Side-chain swaps in an antibody Fv against a YolD-like protein

The target was a YolD-like protein from Oceanobacillus: MQKPVLDLDQLEYNGSMIYDAHKQRREVRIKYFDNEFKEITCSIIKPMSVWDMDIKCSNSEGEIEMPFNWVVQVESV

The starting design was an antibody Fv with a heavy chain (HC) and a light chain (LC): VH: QITLKESGPTLVKPTQTLTLTCTFSGFSLATSPVTVSWIRQPPGKALEWLALISAKGTKENNPSLKSRLTVTKDTSKNQVVLTMTNMDPVDTATYYCARVEDPKGIDYWGQGTLVTVSS VL: DIQMTQSPSSLSTSVGDRVTITCRASQGILGYLAWYQQKPGKAPKLLIYEADILESGVASRFSGSGSGTDFTFTISSLQPEDVATYFCQQSSSREITFGQGTKLEIK

A model of the two together, with the target as the first chain:
Amino acid sequence: MQKPVLDLDQLEYNGSMIYDAHKQRREVRIKYFDNEFKEITCSIIKPMSVWDMDIKCSNSEGEIEMPFNWVVQVESV
Amino acid sequence: QITLKESGPTLVKPTQTLTLTCTFSGFSLATSPVTVSWIRQPPGKALEWLALISAKGTKENNPSLKSRLTVTKDTSKNQVVLTMTNMDPVDTATYYCARVEDPKGIDYWGQGTLVTVSS
Amino acid sequence: DIQMTQSPSSLSTSVGDRVTITCRASQGILGYLAWYQQKPGKAPKLLIYEADILESGVASRFSGSGSGTDFTFTISSLQPEDVATYFCQQSSSREITFGQGTKLEIK
């Protein structure tokens, strides 16, 4: 499986959606690629570290930290 | 109670290298990685960011000073160290270490240490 | 880098007055902005983060607003203990940058 290539508009949209969800304490559905397509519904704990380029989110199953470049799509729940 | 304390020389001669150590108390750098930043303030002037080391070890230096600055972290000693080469009288300032908590900003500052650069 | 322009540079006003300080970023920073209070001889103290969230233990007369490039810090009713210099700070980019500060005095 190959990772999708996102254009700059999609990357910027994904970043804005993550920040907005963090700020408003809303859950989002994150579609991401980690050698295969995966999906998680979660709250954003850390919207993005500009130095480490990662995000952190959580749900009832725990916390997950991922590189921002794994994120394919962010959807409102 | 979380505290940060800067230690090192308070008087440095021009051209010498300054080494400052930031020691954390009440918090473990090993078990709770955070970004640590060095910031200075010349007397009566604005704050100037110097350098940082991120939670995962990424280093960033102020580009205007970049070749003069080195930041390292020693989690076993609960310390972050700043080295600044080729000191000059214009570098006279209070030097702070600071804990950066994403996305919050700087939630803990050290008390600061005044470094005077004079012959 | 992102430059932070803070206004005014100094302000002298009376106890009980409303104080407003502005900070403008040279490019969009979303809500990645903090406000600090610094009293003479002391390190800065965090008051507000993410533009409008009050830090724990900070008095409710302090508030912040804004997003993107234009941010406002407000003291609803100035108290004697609020005499200090106030700074904004952005952390949206890899370089941390501060506003130049606003010195607040009571007249």

Every structure and binding effect described here was computed, not measured. Numbering runs sequentially along each chain shown, and residues without an HC or LC label belong to the target.

The starting design sat across a target loop and helix. In the loop, Trp51 was surrounded by HC Thr35, HC Leu52, HC Thr58, HC Val100, HC Asp102, LC Arg94 and LC Ile96. CDR-H2 hydrogen-bonded to the neighbouring Asp52 and formed salt bridges with Asp54 and Glu65. On the helix, CDR-L1 and CDR-L2 engaged Tyr19, His22 and Lys23, while HC Pro103 and LC Tyr32 reached from there to Pro47.

1. Binding after HC K56L, in CDR-H2, was predicted to be weaker. The lysine had paired with target Asp54 and Glu65, lain against Asp52 and hydrogen-bonded to it through its own backbone. Leucine made no lasting contact, and HC Ser54 and HC Thr58 also lost their hydrogen bonds to Asp52. A positive charge probably anchored this loop to the acidic patch. The starting design remained the incumbent.

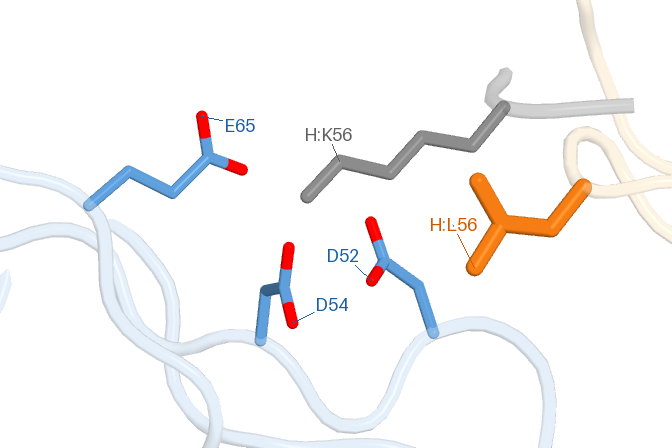
HC K56L is shown with the old side chain in gray, the new one in orange, and target Asp52, Asp54 and Glu65 in blue. Throughout, dashed lines are the polar contacts of just the one model drawn; only those that persist from model to model count as bonds in the text.

2. Incorporating HC T58N and LC S91L was predicted to boost affinity. In CDR-H2, asparagine kept threonine's hydrogen bond to target Asp52 and traded packing against Trp51 for a hydrogen bond to its backbone. In CDR-L3, serine had only grazed Val50, whereas leucine laid a nonpolar side chain against Trp51. Either swap or both could have helped, and both entered the new incumbent.

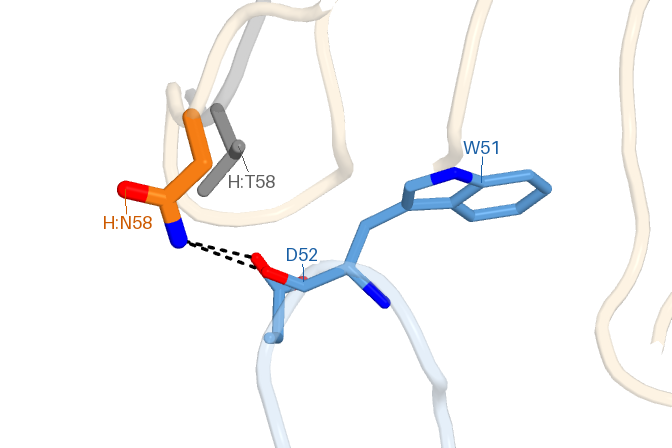
HC T58N is shown with target Trp51 and Asp52.

3. Under the HC K104Y variant, interaction with the target was computed to be favoured. This CDR-H3 lysine had lacked a stable partner. Tyrosine rested against His22 and Pro47 and hydrogen-bonded to the Ile45 backbone, while adjacent HC Pro103 gained contact with Lys46 and Met48. A ring tipped with a hydroxyl apparently suited a site offering both packing surface and an accessible backbone. The swap was carried forward.

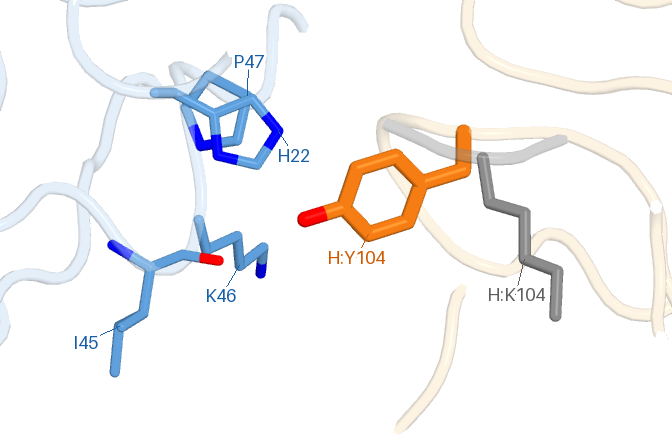
HC K104Y is shown with target His22, Ile45, Lys46 and Pro47.

4. With HC E60R engineered into CDR-H2, the binder was modelled as a looser partner. Glutamate and arginine alike only brushed Trp51, although HC Pro103 lost contact with Met48. The local contacts did not explain the cost of reversing this charge, and the incumbent stood.

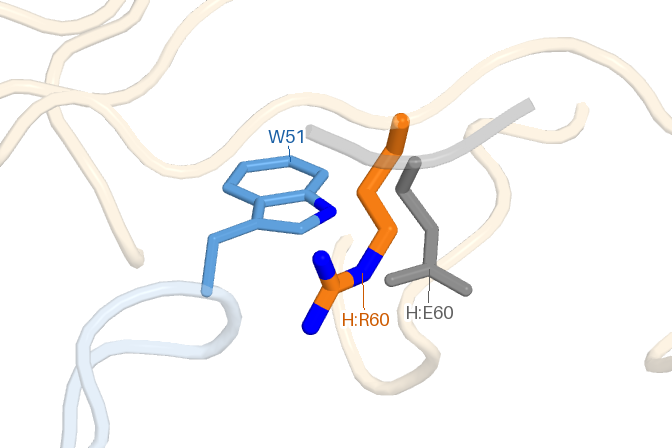
HC E60R is shown with target Trp51.

5. Predicted binding after HC T35Y, in CDR-H1, was much weaker. Threonine had simply rested against Trp51. Tyrosine kept that contact, pressed on target Asp52 and hydrogen-bonded to Lys46, Ser49 and Asp52. However, HC Pro103 came away from Met48 and HC Tyr104 from Pro47, suggesting that the large ring made its contacts at the expense of CDR-H3. Threonine stayed.

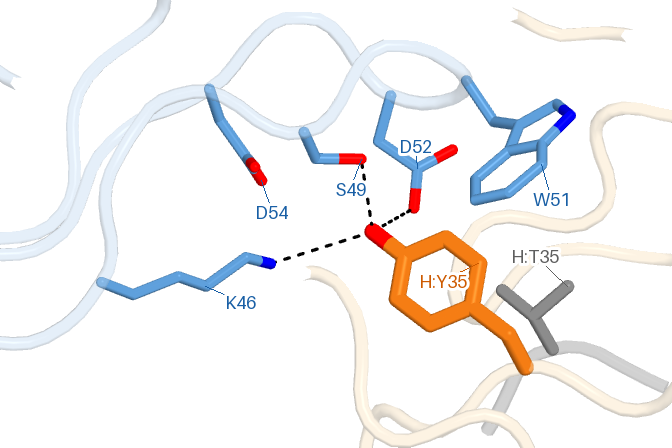
HC T35Y is shown with target Lys46, Ser49, Trp51, Asp52 and Asp54.

6. Incorporating HC S54N and LC G31Y sharply reduced computed affinity. In CDR-H2, serine's hydrogen bond to target Asp52 gave way to one from asparagine to the Trp51 backbone, which HC Asn58 released. In CDR-L1, glycine's backbone had hydrogen-bonded to Tyr19; tyrosine instead bonded to that residue's backbone and leaned on Lys23. The effects could not be separated, and neither swap was kept.

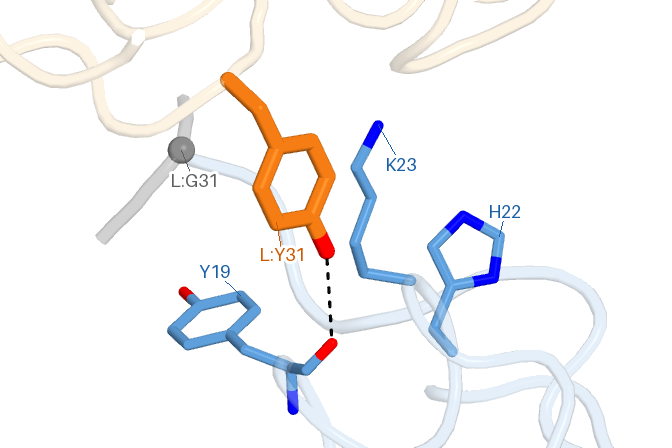
LC G31Y is shown with target Tyr19, His22 and Lys23.

7. Under the LC G31R variant, the modelled interaction was strongly disfavoured. Glycine's backbone bond to Tyr19 disappeared, arginine found no lasting partner, and the binder shifted on the target, with HC Pro103 losing Lys46 and Met48. There may have been too little room for a long side chain beside the helix. The incumbent was unchanged.

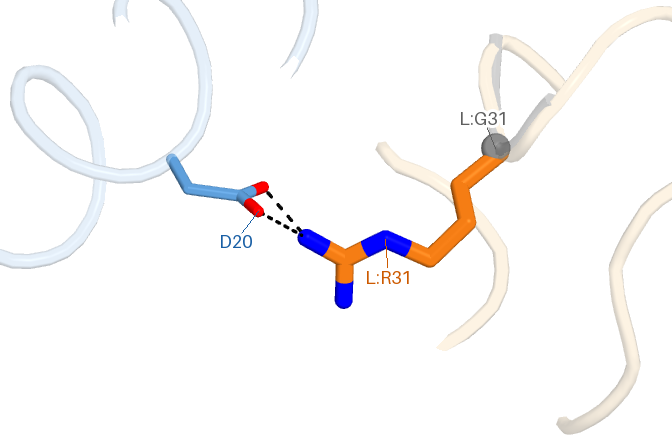
LC G31R is shown with target Asp20, with the old binder laid onto the new pose.

8. Engineering LC S93Y into CDR-L3 gave the target a looser predicted partner. Serine had skimmed Val50 and Trp51, and tyrosine settled against neither. Packing around Trp51 changed, as HC Glu60 gained contact while HC Thr35 and HC Val100 lost it, so the cost was probably indirect. The swap was dropped.

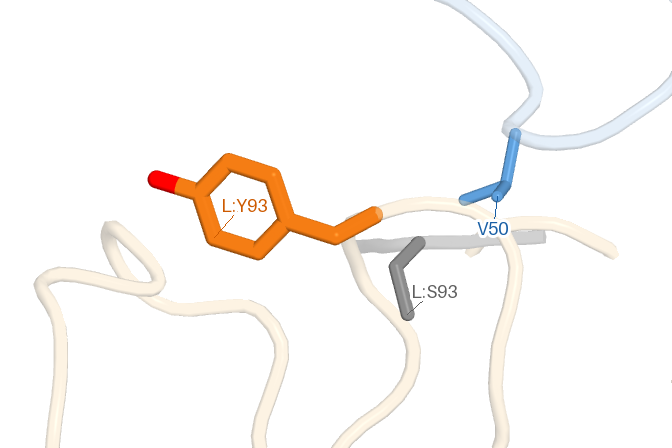
LC S93Y is shown with target Val50.

9. Binding after HC Y104P was expected to be far weaker. Proline reproduced neither tyrosine's packing against His22 and Pro47 nor its hydrogen bond to the Ile45 backbone, and HC Pro103 lost Lys46 and Met48. Together with the earlier lysine, this suggested that tyrosine both engaged the target and positioned its neighbour. The incumbent kept it.

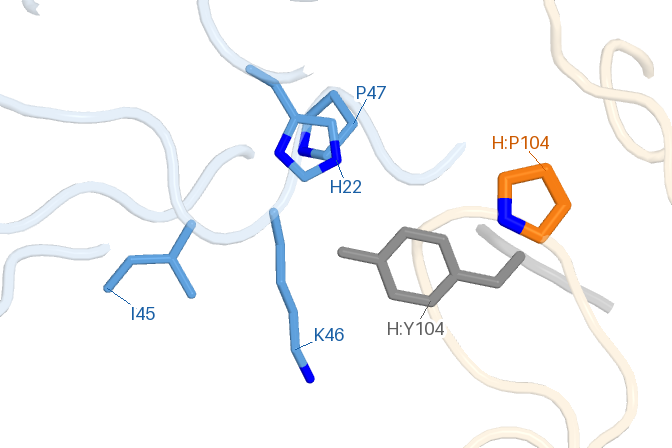
HC Y104P is shown with target His22, Ile45, Lys46 and Pro47.

10. Incorporating LC G31W and LC E50G was predicted to reduce affinity greatly. Tryptophan lay against Ser16 and Tyr19 but lacked glycine's backbone bond. In CDR-L2, glutamate had hydrogen-bonded to Tyr19, His22 and, through its backbone, Lys23; its replacement hardly reached the helix. Added bulk, lost polar contacts or both could have been responsible. The pair was discarded.

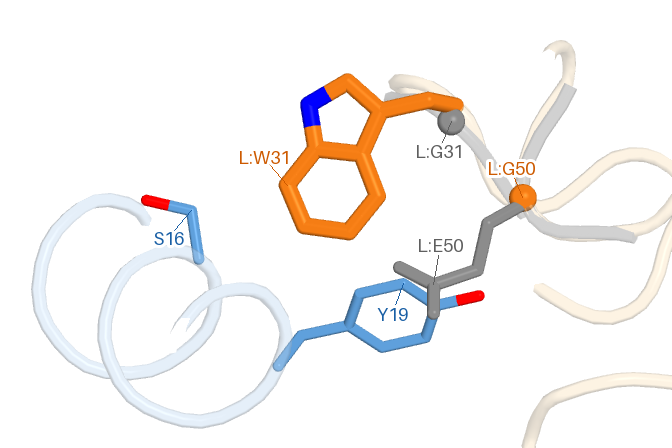
LC E50G and LC G31W are shown with target Ser16 and Tyr19, with the old binder laid onto the new pose.

11. Under the variant combining HC P103W and LC S93I, the computed interaction was heavily disfavoured. In CDR-H3, tryptophan retained proline's contacts with Lys46 and Pro47 but not Met48, and HC Tyr104 lost Pro47. Isoleucine stayed as peripheral as serine. Crowding in CDR-H3 was plausible, but neither swap was tested alone. The incumbent held.

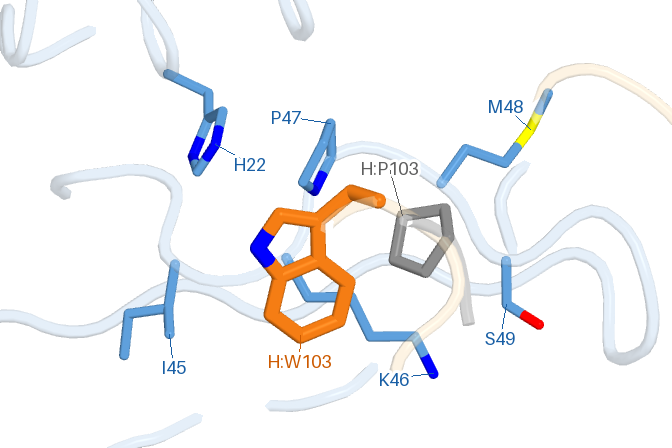
HC P103W is shown with target His22 and Ile45 through Ser49.

12. With HC K56E engineered in, the binder was predicted to be a much looser partner. Glutamate forfeited lysine's salt bridges to target Asp54 and Glu65 and put a negative charge near Asp52. HC Ser54 lost its bond to Asp52, and HC Asn58 its bond to the Trp51 backbone. Repulsion likely explained why the penalty was larger than with neutral leucine. Lysine stayed.

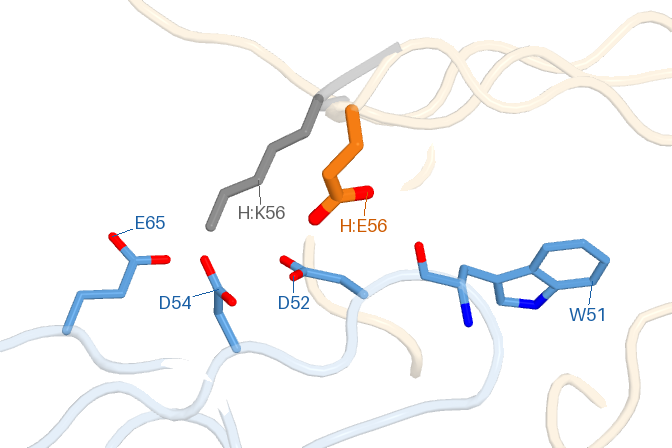
HC K56E is shown with target Trp51, Asp52, Asp54 and Glu65.

13. Modelled binding after HC L52F and LC I53V was weaker. In CDR-H2, phenylalanine met Trp51 as leucine had; in CDR-L2, valine, like isoleucine, scarcely reached Lys23. LC Glu50 gained a salt bridge to Lys23 but lost its hydrogen bond to Tyr19, and HC Pro103 lost Lys46. These mixed changes singled out no cause, and neither swap was retained.

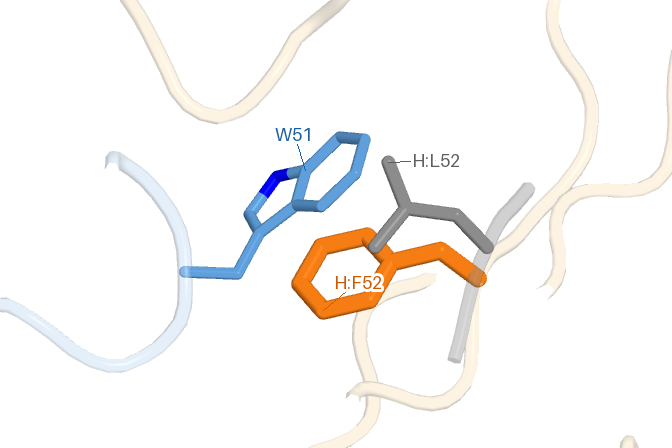
HC L52F is shown with target Trp51.

14. Incorporating LC I96M, in CDR-L3, boosted predicted affinity. Both side chains lay against Trp51, and HC Val100 lost its contact with that residue, so the contacts offered no clear explanation. Flexible, unbranched methionine may have fitted the indole ring more comfortably. This variant became the incumbent.

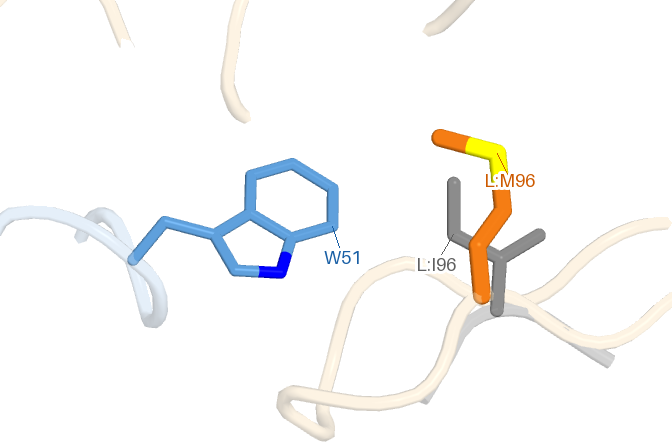
LC I96M is shown with target Trp51.

15. Under the LC G31I variant, interaction was predicted to be strongly disfavoured. Isoleucine packed against Tyr19 and Lys23 but, like every replacement tried here, lost glycine's backbone bond to Tyr19. Across the interface, HC Lys56 lost its salt bridge to Glu65. Glycine probably allowed a close approach or backbone shape that larger residues could not match, and it was kept.

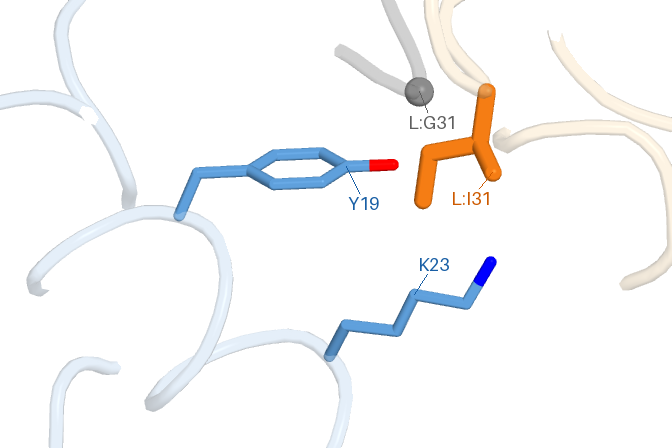
LC G31I is shown with target Tyr19 and Lys23.

16. With LC R94K engineered into CDR-L3, the binder was computed to be an essentially unchanged partner. Lysine preserved the hydrogen bond from its own backbone to Trp51 but lost arginine's bond to the Val50 backbone. New packing against Trp51, from the lysine and HC Val100, may have compensated. The incumbent retained arginine.

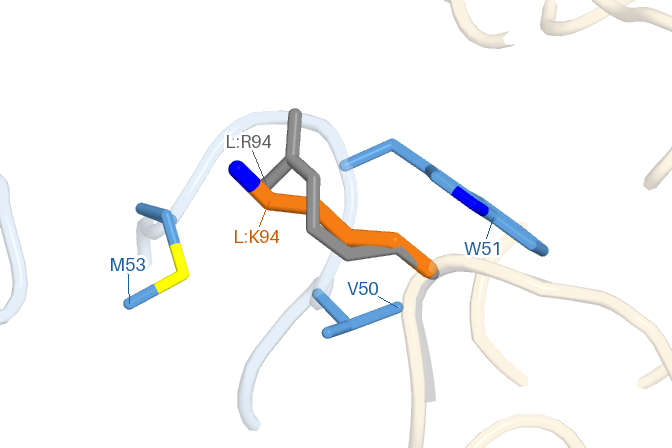
LC R94K is shown with target Val50, Trp51 and Met53.

17. Binding after LC D52Y, in CDR-L2, was predicted to be much weaker. Aspartate had formed a salt bridge with target Lys23, which tyrosine merely brushed, and HC Lys56 also parted from Glu65. A neutral ring was apparently a poor substitute for a complementary charge. The swap was rejected.

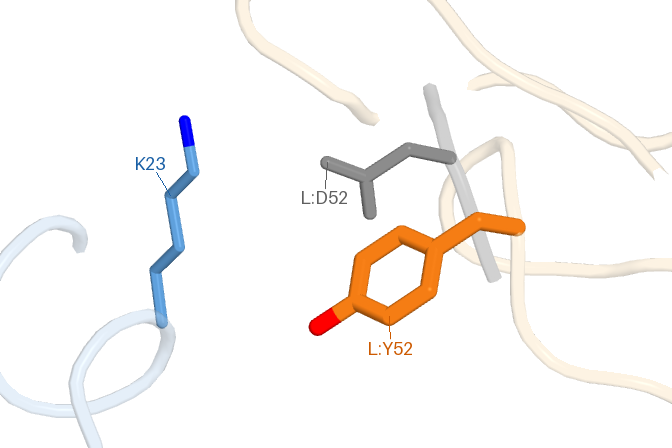
LC D52Y is shown with target Lys23.

18. Incorporating LC S92P was computed to reduce affinity steeply. Neither residue did more than graze Val50, yet HC Lys56 lost Glu65 and HC Asp102 moved its hydrogen bond from Ser49 to the Val50 backbone. Proline restricts the backbone and lacks an amide hydrogen, so it may have reshaped CDR-L3 and disturbed the wider fit. Serine stayed.

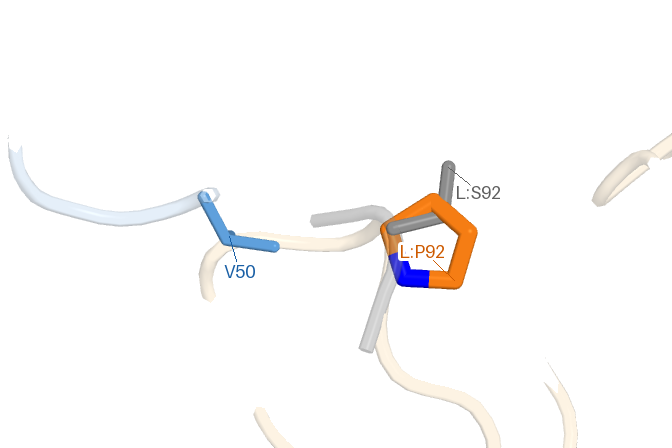
LC S92P is shown with target Val50.

The best design carried HC T58N, HC K104Y, LC S91L and LC I96M. It was predicted to bind far better than the start, with a confidently modelled interface.

Its sequence was: VH: QITLKESGPTLVKPTQTLTLTCTFSGFSLATSPVTVSWIRQPPGKALEWLALISAKGNKENNPSLKSRLTVTKDTSKNQVVLTMTNMDPVDTATYYCARVEDPYGIDYWGQGTLVTVSS VL: DIQMTQSPSSLSTSVGDRVTITCRASQGILGYLAWYQQKPGKAPKLLIYEADILESGVASRFSGSGSGTDFTFTISSLQPEDVATYFCQQLSSREMTFGQGTKLEIK

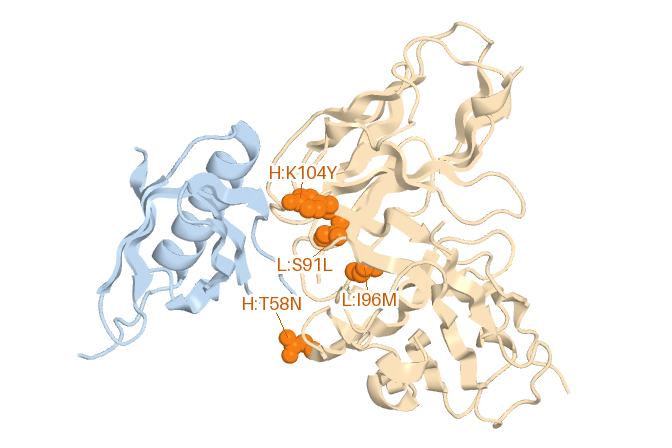
The whole final complex is shown with the target in pale blue, the binder in pale orange, and side chains that differ from the start as orange spheres.

Around target Trp51, the predictions favoured a snug, largely nonpolar enclosure: HC Thr35, HC Leu52, LC Leu91 and LC Met96, with arginine or lysine at LC 94. At the acidic patch of Asp52, Asp54 and Glu65, they favoured positively charged HC Lys56, flanked by the small hydrogen-bonding residues HC Ser54 and HC Asn58. The evidence for HC Asn58 and LC Leu91 applied only to the pair.

Between the target's helix and loop, the preferred arrangement was compact HC Pro103 beside aromatic HC Tyr104, with LC Tyr32 spanning Tyr19 and Pro47. Along the helix, it was glycine at LC 31 against Tyr19, hydrogen-bonding LC Glu50, and negatively charged LC Asp52 opposite Lys23.

The predictions argued against removing or reversing those salt-bridging charges, adding bulk at LC 31 or HC 35, and placing proline at HC 104 or LC 92. Arginine at HC 60 and tyrosine at LC 93 were also disfavoured, despite lying at the edge of the interface. Overall, they favoured new contacts that left the surrounding salt bridges, backbone hydrogen bonds and packing largely in place.